Client: How does a small protein grip a surface that mixes acidic side chains, histidines and exposed hydrophobic groups? That is the problem at this site on an integron gene cassette protein from Halomonas.

The target sequence: MPRLVKTTMEIGLQAQRDILFLTFKNERHDDDILGTHWEDHQGRQHVVEWLEANEIPWEPCVHAAPGKAPCCYQGSIYLAVAPDEDSPTYQKVLSFLEDETGECRFPSVDFWLYPFHLIEQHAGQC

The starting minibinder, 82 residues long: HHNVGGRSVRIEIEPLPGDRYRVVIQVDRRRVEFEIEESVLRRLLRNPRAFRTYLEYEGLAVSLNVARFIVRYLRRYLEYHR

Consultant: It has to cover the greasy groups while giving partners to any polar ones it takes out of water. All the structures and outcomes here are computed predictions, not measurements. Each round is compared with the reference, the best design so far, and only improvements carry forward.

Client: Tell me whether R52K leaves binding better or worse than the starting reference.

Consultant: Worse, by prediction. R52, on the binder's second helix, forms a salt bridge with target D110 and lies against W112. Lysine keeps the charge but gets no reliable pose, so I can only infer that arginine's flat, branched tip matters.

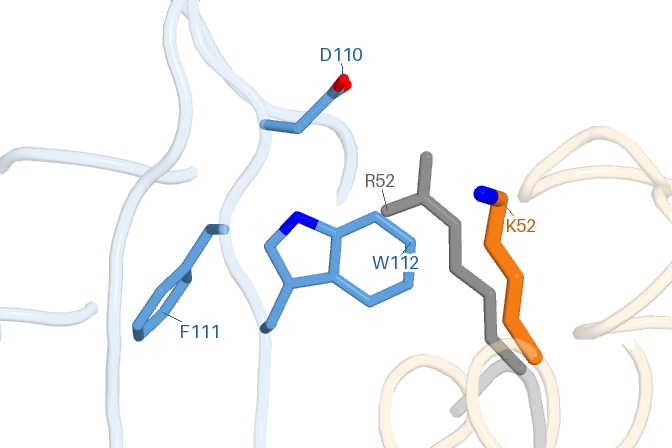
R52K beside target D110, F111 and W112, with the old side chain gray, the new one orange and target residues blue. Only one of the repeated predictions is pictured each time, with dashes for its possible hydrogen bonds; some don't hold up in repeat predictions, and the text doesn't count them.

Client: Where does E56D land relative to the reference?

Consultant: On par in predicted binding, so E56 stays. This second-helix residue rests against target W112. The shorter aspartate cannot be placed with confidence, but the tie suggests that glutamate's extra reach adds little.

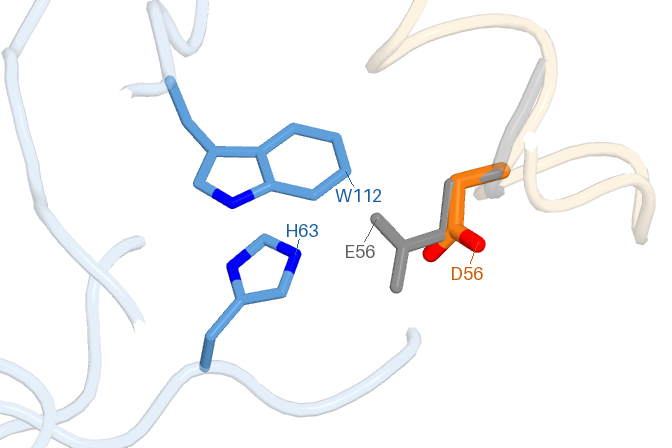
E56D laid onto the earlier design's pose, with target H63 and W112.

Client: Does R52F do anything to binding at all?

Consultant: Yes, it is predicted to weaken it. A phenyl ring might cover target W112, but cannot replace the salt bridge to D110. The pose is uncertain, though the two substitutions together suggest that neither charge nor flatness alone suffices.

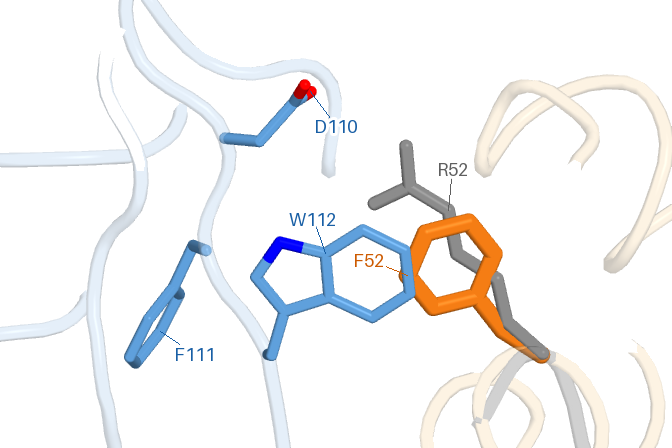
R52F laid onto the earlier design's pose, with target D110, F111 and W112.

Client: Would R49M hurt the binder's grip?

Consultant: Yes, binding is expected to weaken. R49, also on the second helix, pairs with target E98. Methionine is long but uncharged, so losing that salt bridge is the likely cost, although no dependable structure shows it.

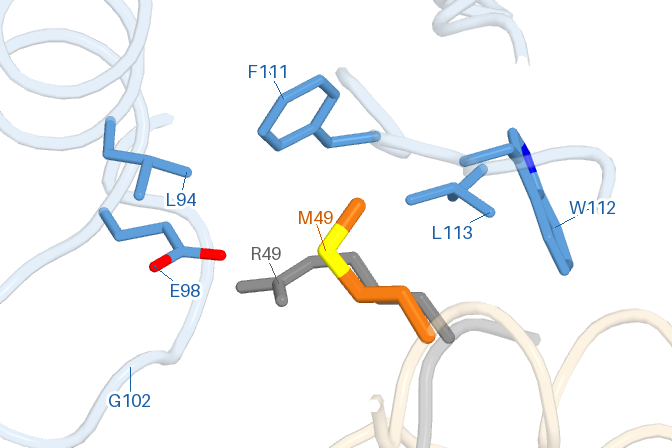
R49M among target L94, E98, F111 and L113.

Client: Does A50R compromise binding?

Consultant: Yes, in the prediction. The small second-helix alanine sits against target P115. Arginine may simply be too large there, but its placement is unresolved.

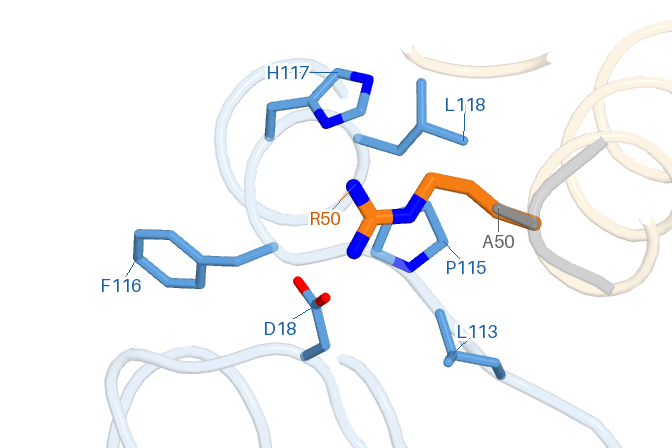
A50R laid onto the earlier design's pose, near target P115, H117 and L118.

Client: Indicate whether V40F raises, lowers or preserves binding.

Consultant: It raises predicted binding and joins the reference. On the first helix, valine only grazes target H117, whereas phenylalanine lies against H117, L118 and Q121, plausibly filling a gap beside that target helix. Elsewhere, binder N65 gains a backbone hydrogen bond with target E103 and binder R68 bonds to target T101's backbone, while binder L44 leaves target L118.

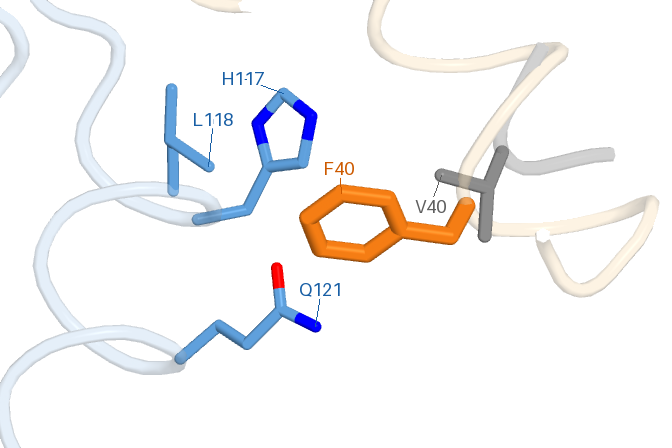
V40F beside target H117, L118 and Q121.

Client: Is binding better or worse with N47L?

Consultant: Far worse, as modelled. This binder loop residue only brushes target L113, and the leucine variant has no trustworthy pose. The contacts don't explain so large a loss; perhaps asparagine supports the loop's shape.

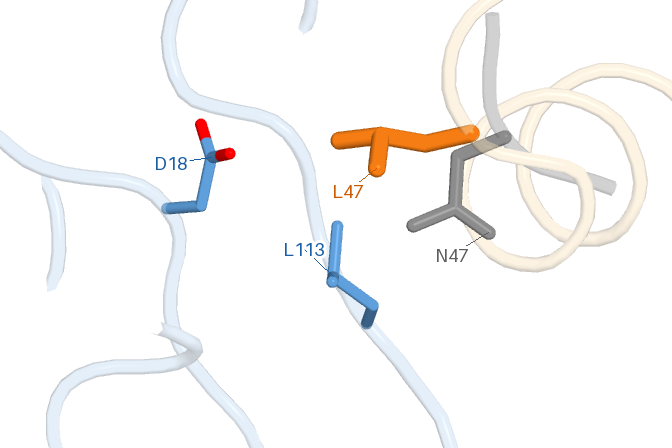
N47L near target D18 and L113.

Client: Where does T53I fall against the reference?

Consultant: Far below it in predicted binding. T53, on the second helix, hydrogen-bonds to target L113's backbone and nestles against Y114 and P115. Isoleucine replaces the hydroxyl with a larger hydrocarbon group. No clear pose emerges, but the missing bond is a likely cause.

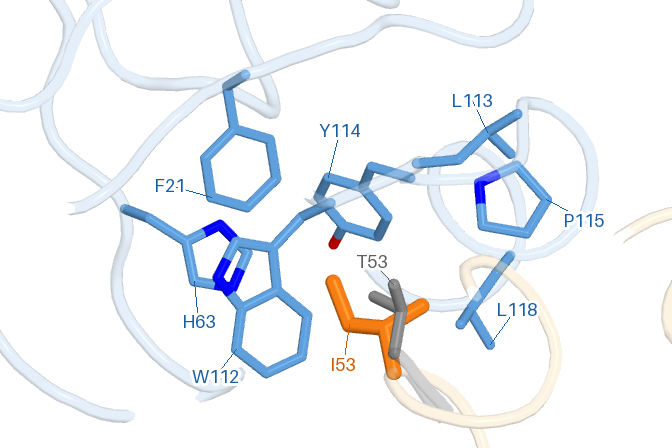
T53I with target L113, Y114 and P115.

Client: Does Y57D make any difference?

Consultant: Yes, it strengthens computed binding and is carried forward alongside V40F. In the reference, this second-helix tyrosine contacts target A64, A65, Y114 and H122. Aspartate touches target A65, P66 and H122 and adds a hydrogen bond to H63. That polar partnership may outweigh losing both the ring and binder T53's contact with target P115.

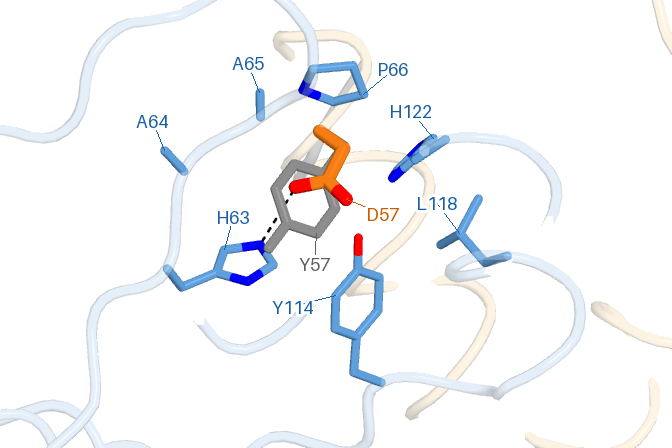
Y57D among target H63, A65, P66, Y114 and H122.

Client: Would R43T loosen the grip?

Consultant: Yes, the predicted grip weakens. Both side chains reach target H117 from the first helix, but with threonine, neighbouring binder L44 loses its own contact with that histidine. A short, branched residue may shift how the helix sits.

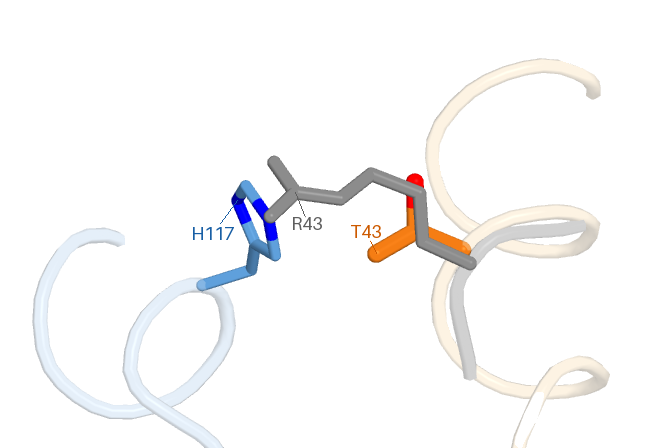
R43T beside target H117.

Client: Does Y54W compromise binding relative to the reference?

Consultant: Yes, modelled binding drops. Either ring on the second helix meets target L118, and binder T53 even gains packing against target L113. The contacts leave this loss unexplained.

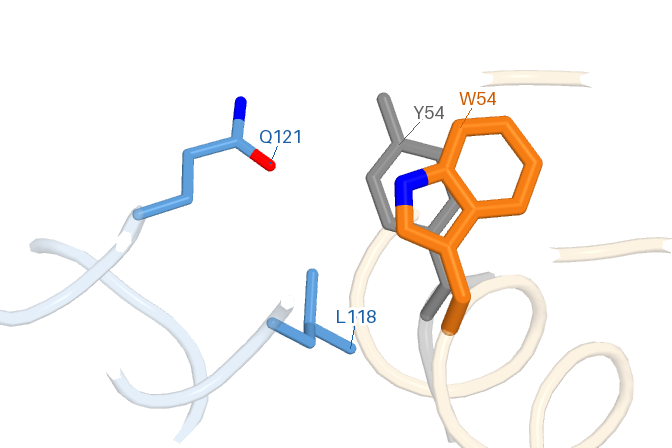
Y54W with target L118 and Q121.

Client: Does F40V raise, lower or preserve binding?

Consultant: It lowers predicted binding. Valine merely skims target H117, L118 and Q121, which phenylalanine covers. Binder L44 regains target L118 and binder T53 picks up packing on target L113, apparently without compensating. The ring thus seems to matter with D57 present too.

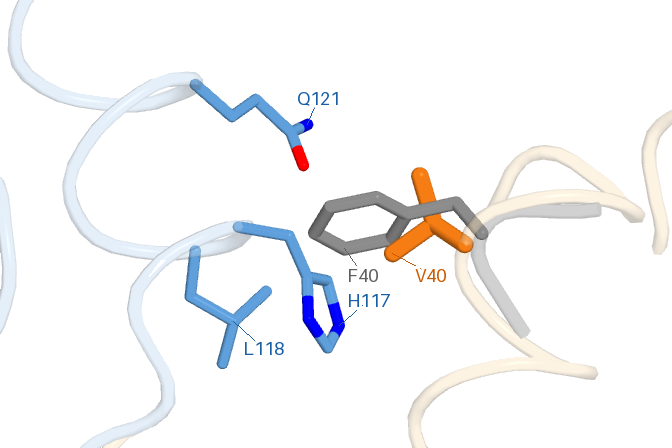
F40V beside target H117, L118 and Q121.

Client: Tell me whether R49D leaves binding better or worse.

Consultant: Far worse, by prediction. The mutation puts an acid where arginine pairs with target E98. The bound arrangement is uncertain, but turning attraction into repulsion would account for a heavy penalty.

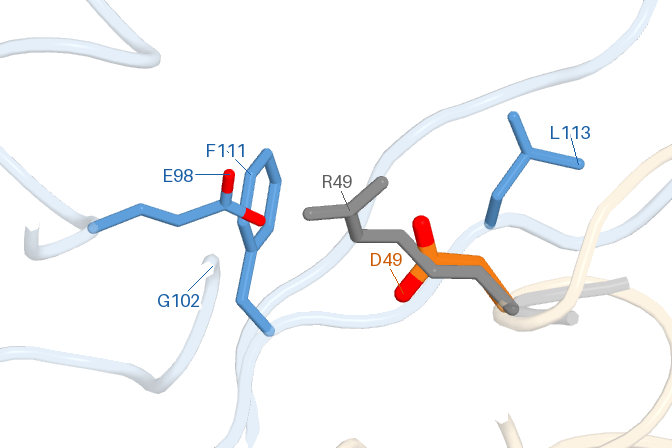
R49D near target E98, G102, F111 and L113.

Client: Where does T53D land?

Consultant: Far below the reference in computed binding, with no credible pose. Threonine bonds to target L113's backbone and touches Y114. Charged aspartate cannot donate a hydrogen bond and is costly to bury. With isoleucine also losing, this position seems to need a compact, neutral hydroxyl.

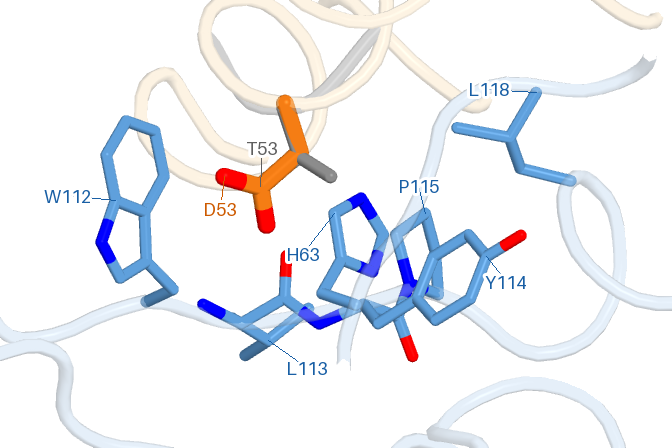
T53D laid onto the earlier design's pose, with target L113, Y114 and P115.

Client: Does R43I affect binding at all?

Consultant: Yes, it is predicted to weaken it greatly. Isoleucine keeps arginine's contact with target H117, but binder L44 again loses its own. Threonine and isoleucine both branch next to the backbone, which helices tend to disfavor. That may be their shared problem, though the contacts don't explain the steeper drop here.

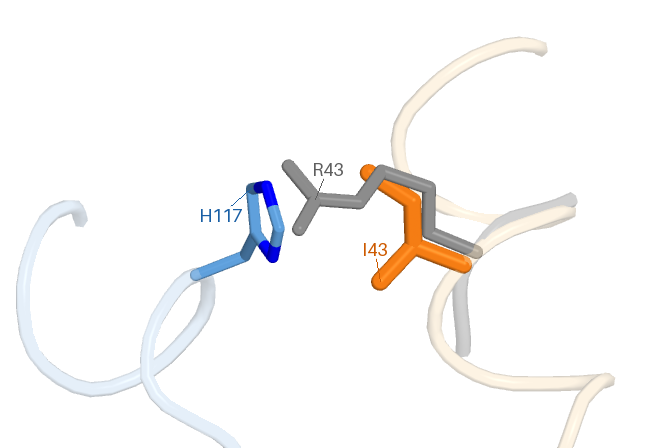
R43I beside target H117.

Client: Would E56R hurt the binder's grip?

Consultant: No, it is expected to improve it greatly, and it joins V40F/Y57D in the reference. Arginine lies against target W112, as glutamate does, and binder R49 gains contact with target L113. A positive group can interact favorably with tryptophan's electron-rich ring, an interpretation that also fits the earlier tie between two acids.

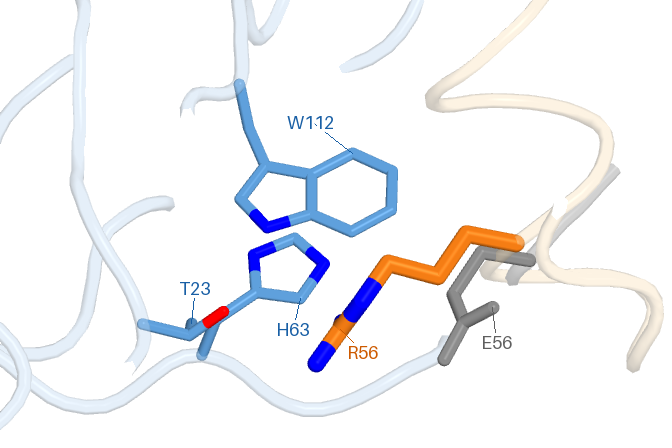
E56R with target T23, H63 and W112.

Client: Does R49N compromise binding?

Consultant: Yes, severely, in the prediction. Asparagine bonds to target F111's backbone and touches W112 and L113, but gives up the E98 salt bridge. Binder N47 gains packing on target L113, and binder L64 trades target G102 for F111 and a backbone hydrogen bond with E103. These additions apparently cannot replace the positive charge, which methionine and aspartate also lack.

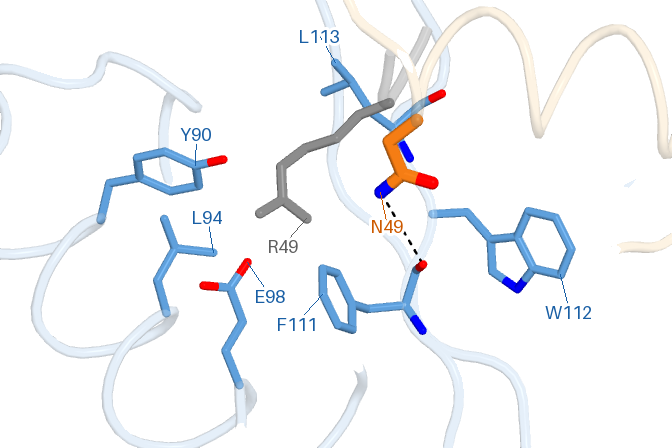
R49N among target E98, F111, W112 and L113.

Client: Indicate whether F40Y raises, lowers or preserves binding.

Consultant: It sharply lowers predicted binding. Tyrosine touches and hydrogen-bonds to target Q121 but loses phenylalanine's packing on H117 and L118. Binder L44 also leaves target H117, while target E103 gains a hydrogen bond from binder S63 and loses the backbone one with binder N65. Accommodating the hydroxyl may pull the ring off its patch.

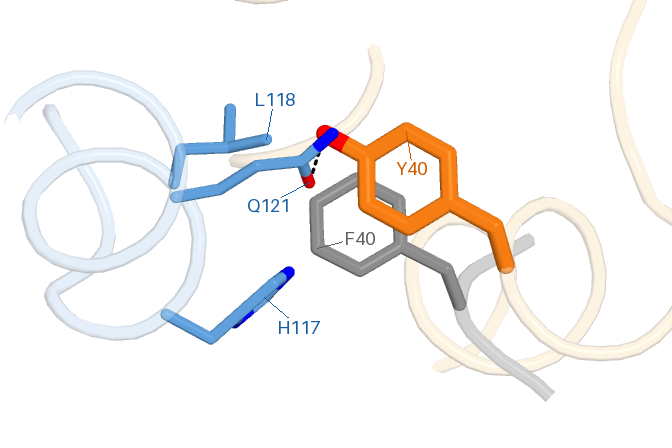
F40Y beside target H117, L118 and Q121.

Client: Which design ranks highest overall?

Consultant: V40F/E56R/Y57D, which is predicted to bind far better than the start and has a confidently modelled interface.

Its sequence: HHNVGGRSVRIEIEPLPGDRYRVVIQVDRRRVEFEIEESFLRRLLRNPRAFRTYLRDEGLAVSLNVARFIVRYLRRYLEYHR

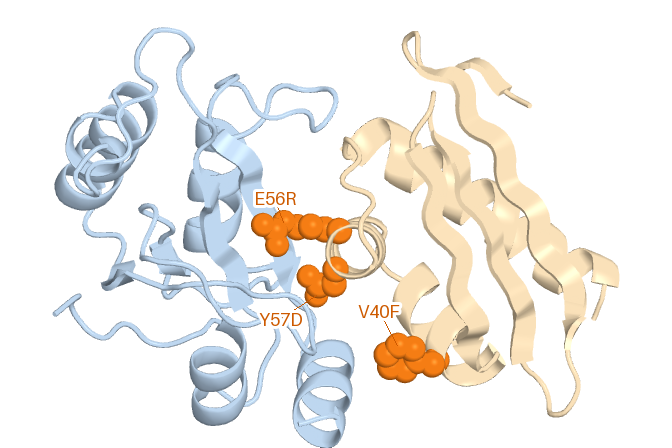
The whole final complex, with the target pale blue, the binder pale orange and the V40F/E56R/Y57D side chains as orange spheres.

Client: So what does this target want from a binder?

Consultant: The predictions favor a second helix carrying arginines at 49 and 52 for target E98 and D110, and another at 56 against target W112. On that helix they also prefer a small alanine at 50, threonine at 53 for target L113's backbone, tyrosine over tryptophan at 54, and aspartate at 57 for target H63. On the first helix, they favor phenylalanine at 40 across target H117, L118 and Q121, with binder R43 and L44 also meeting that histidine. Third-helix L64, N65 and R68 contact the target loop from T101 to E103, though no round varies them.

They disfavor replacing the arginines at 49 or 52, branching near the backbone at 43, leucine at loop position 47, arginine at 50, losing the hydroxyl at 53, and either shrinking the side chain at 40 or adding a hydroxyl to its ring.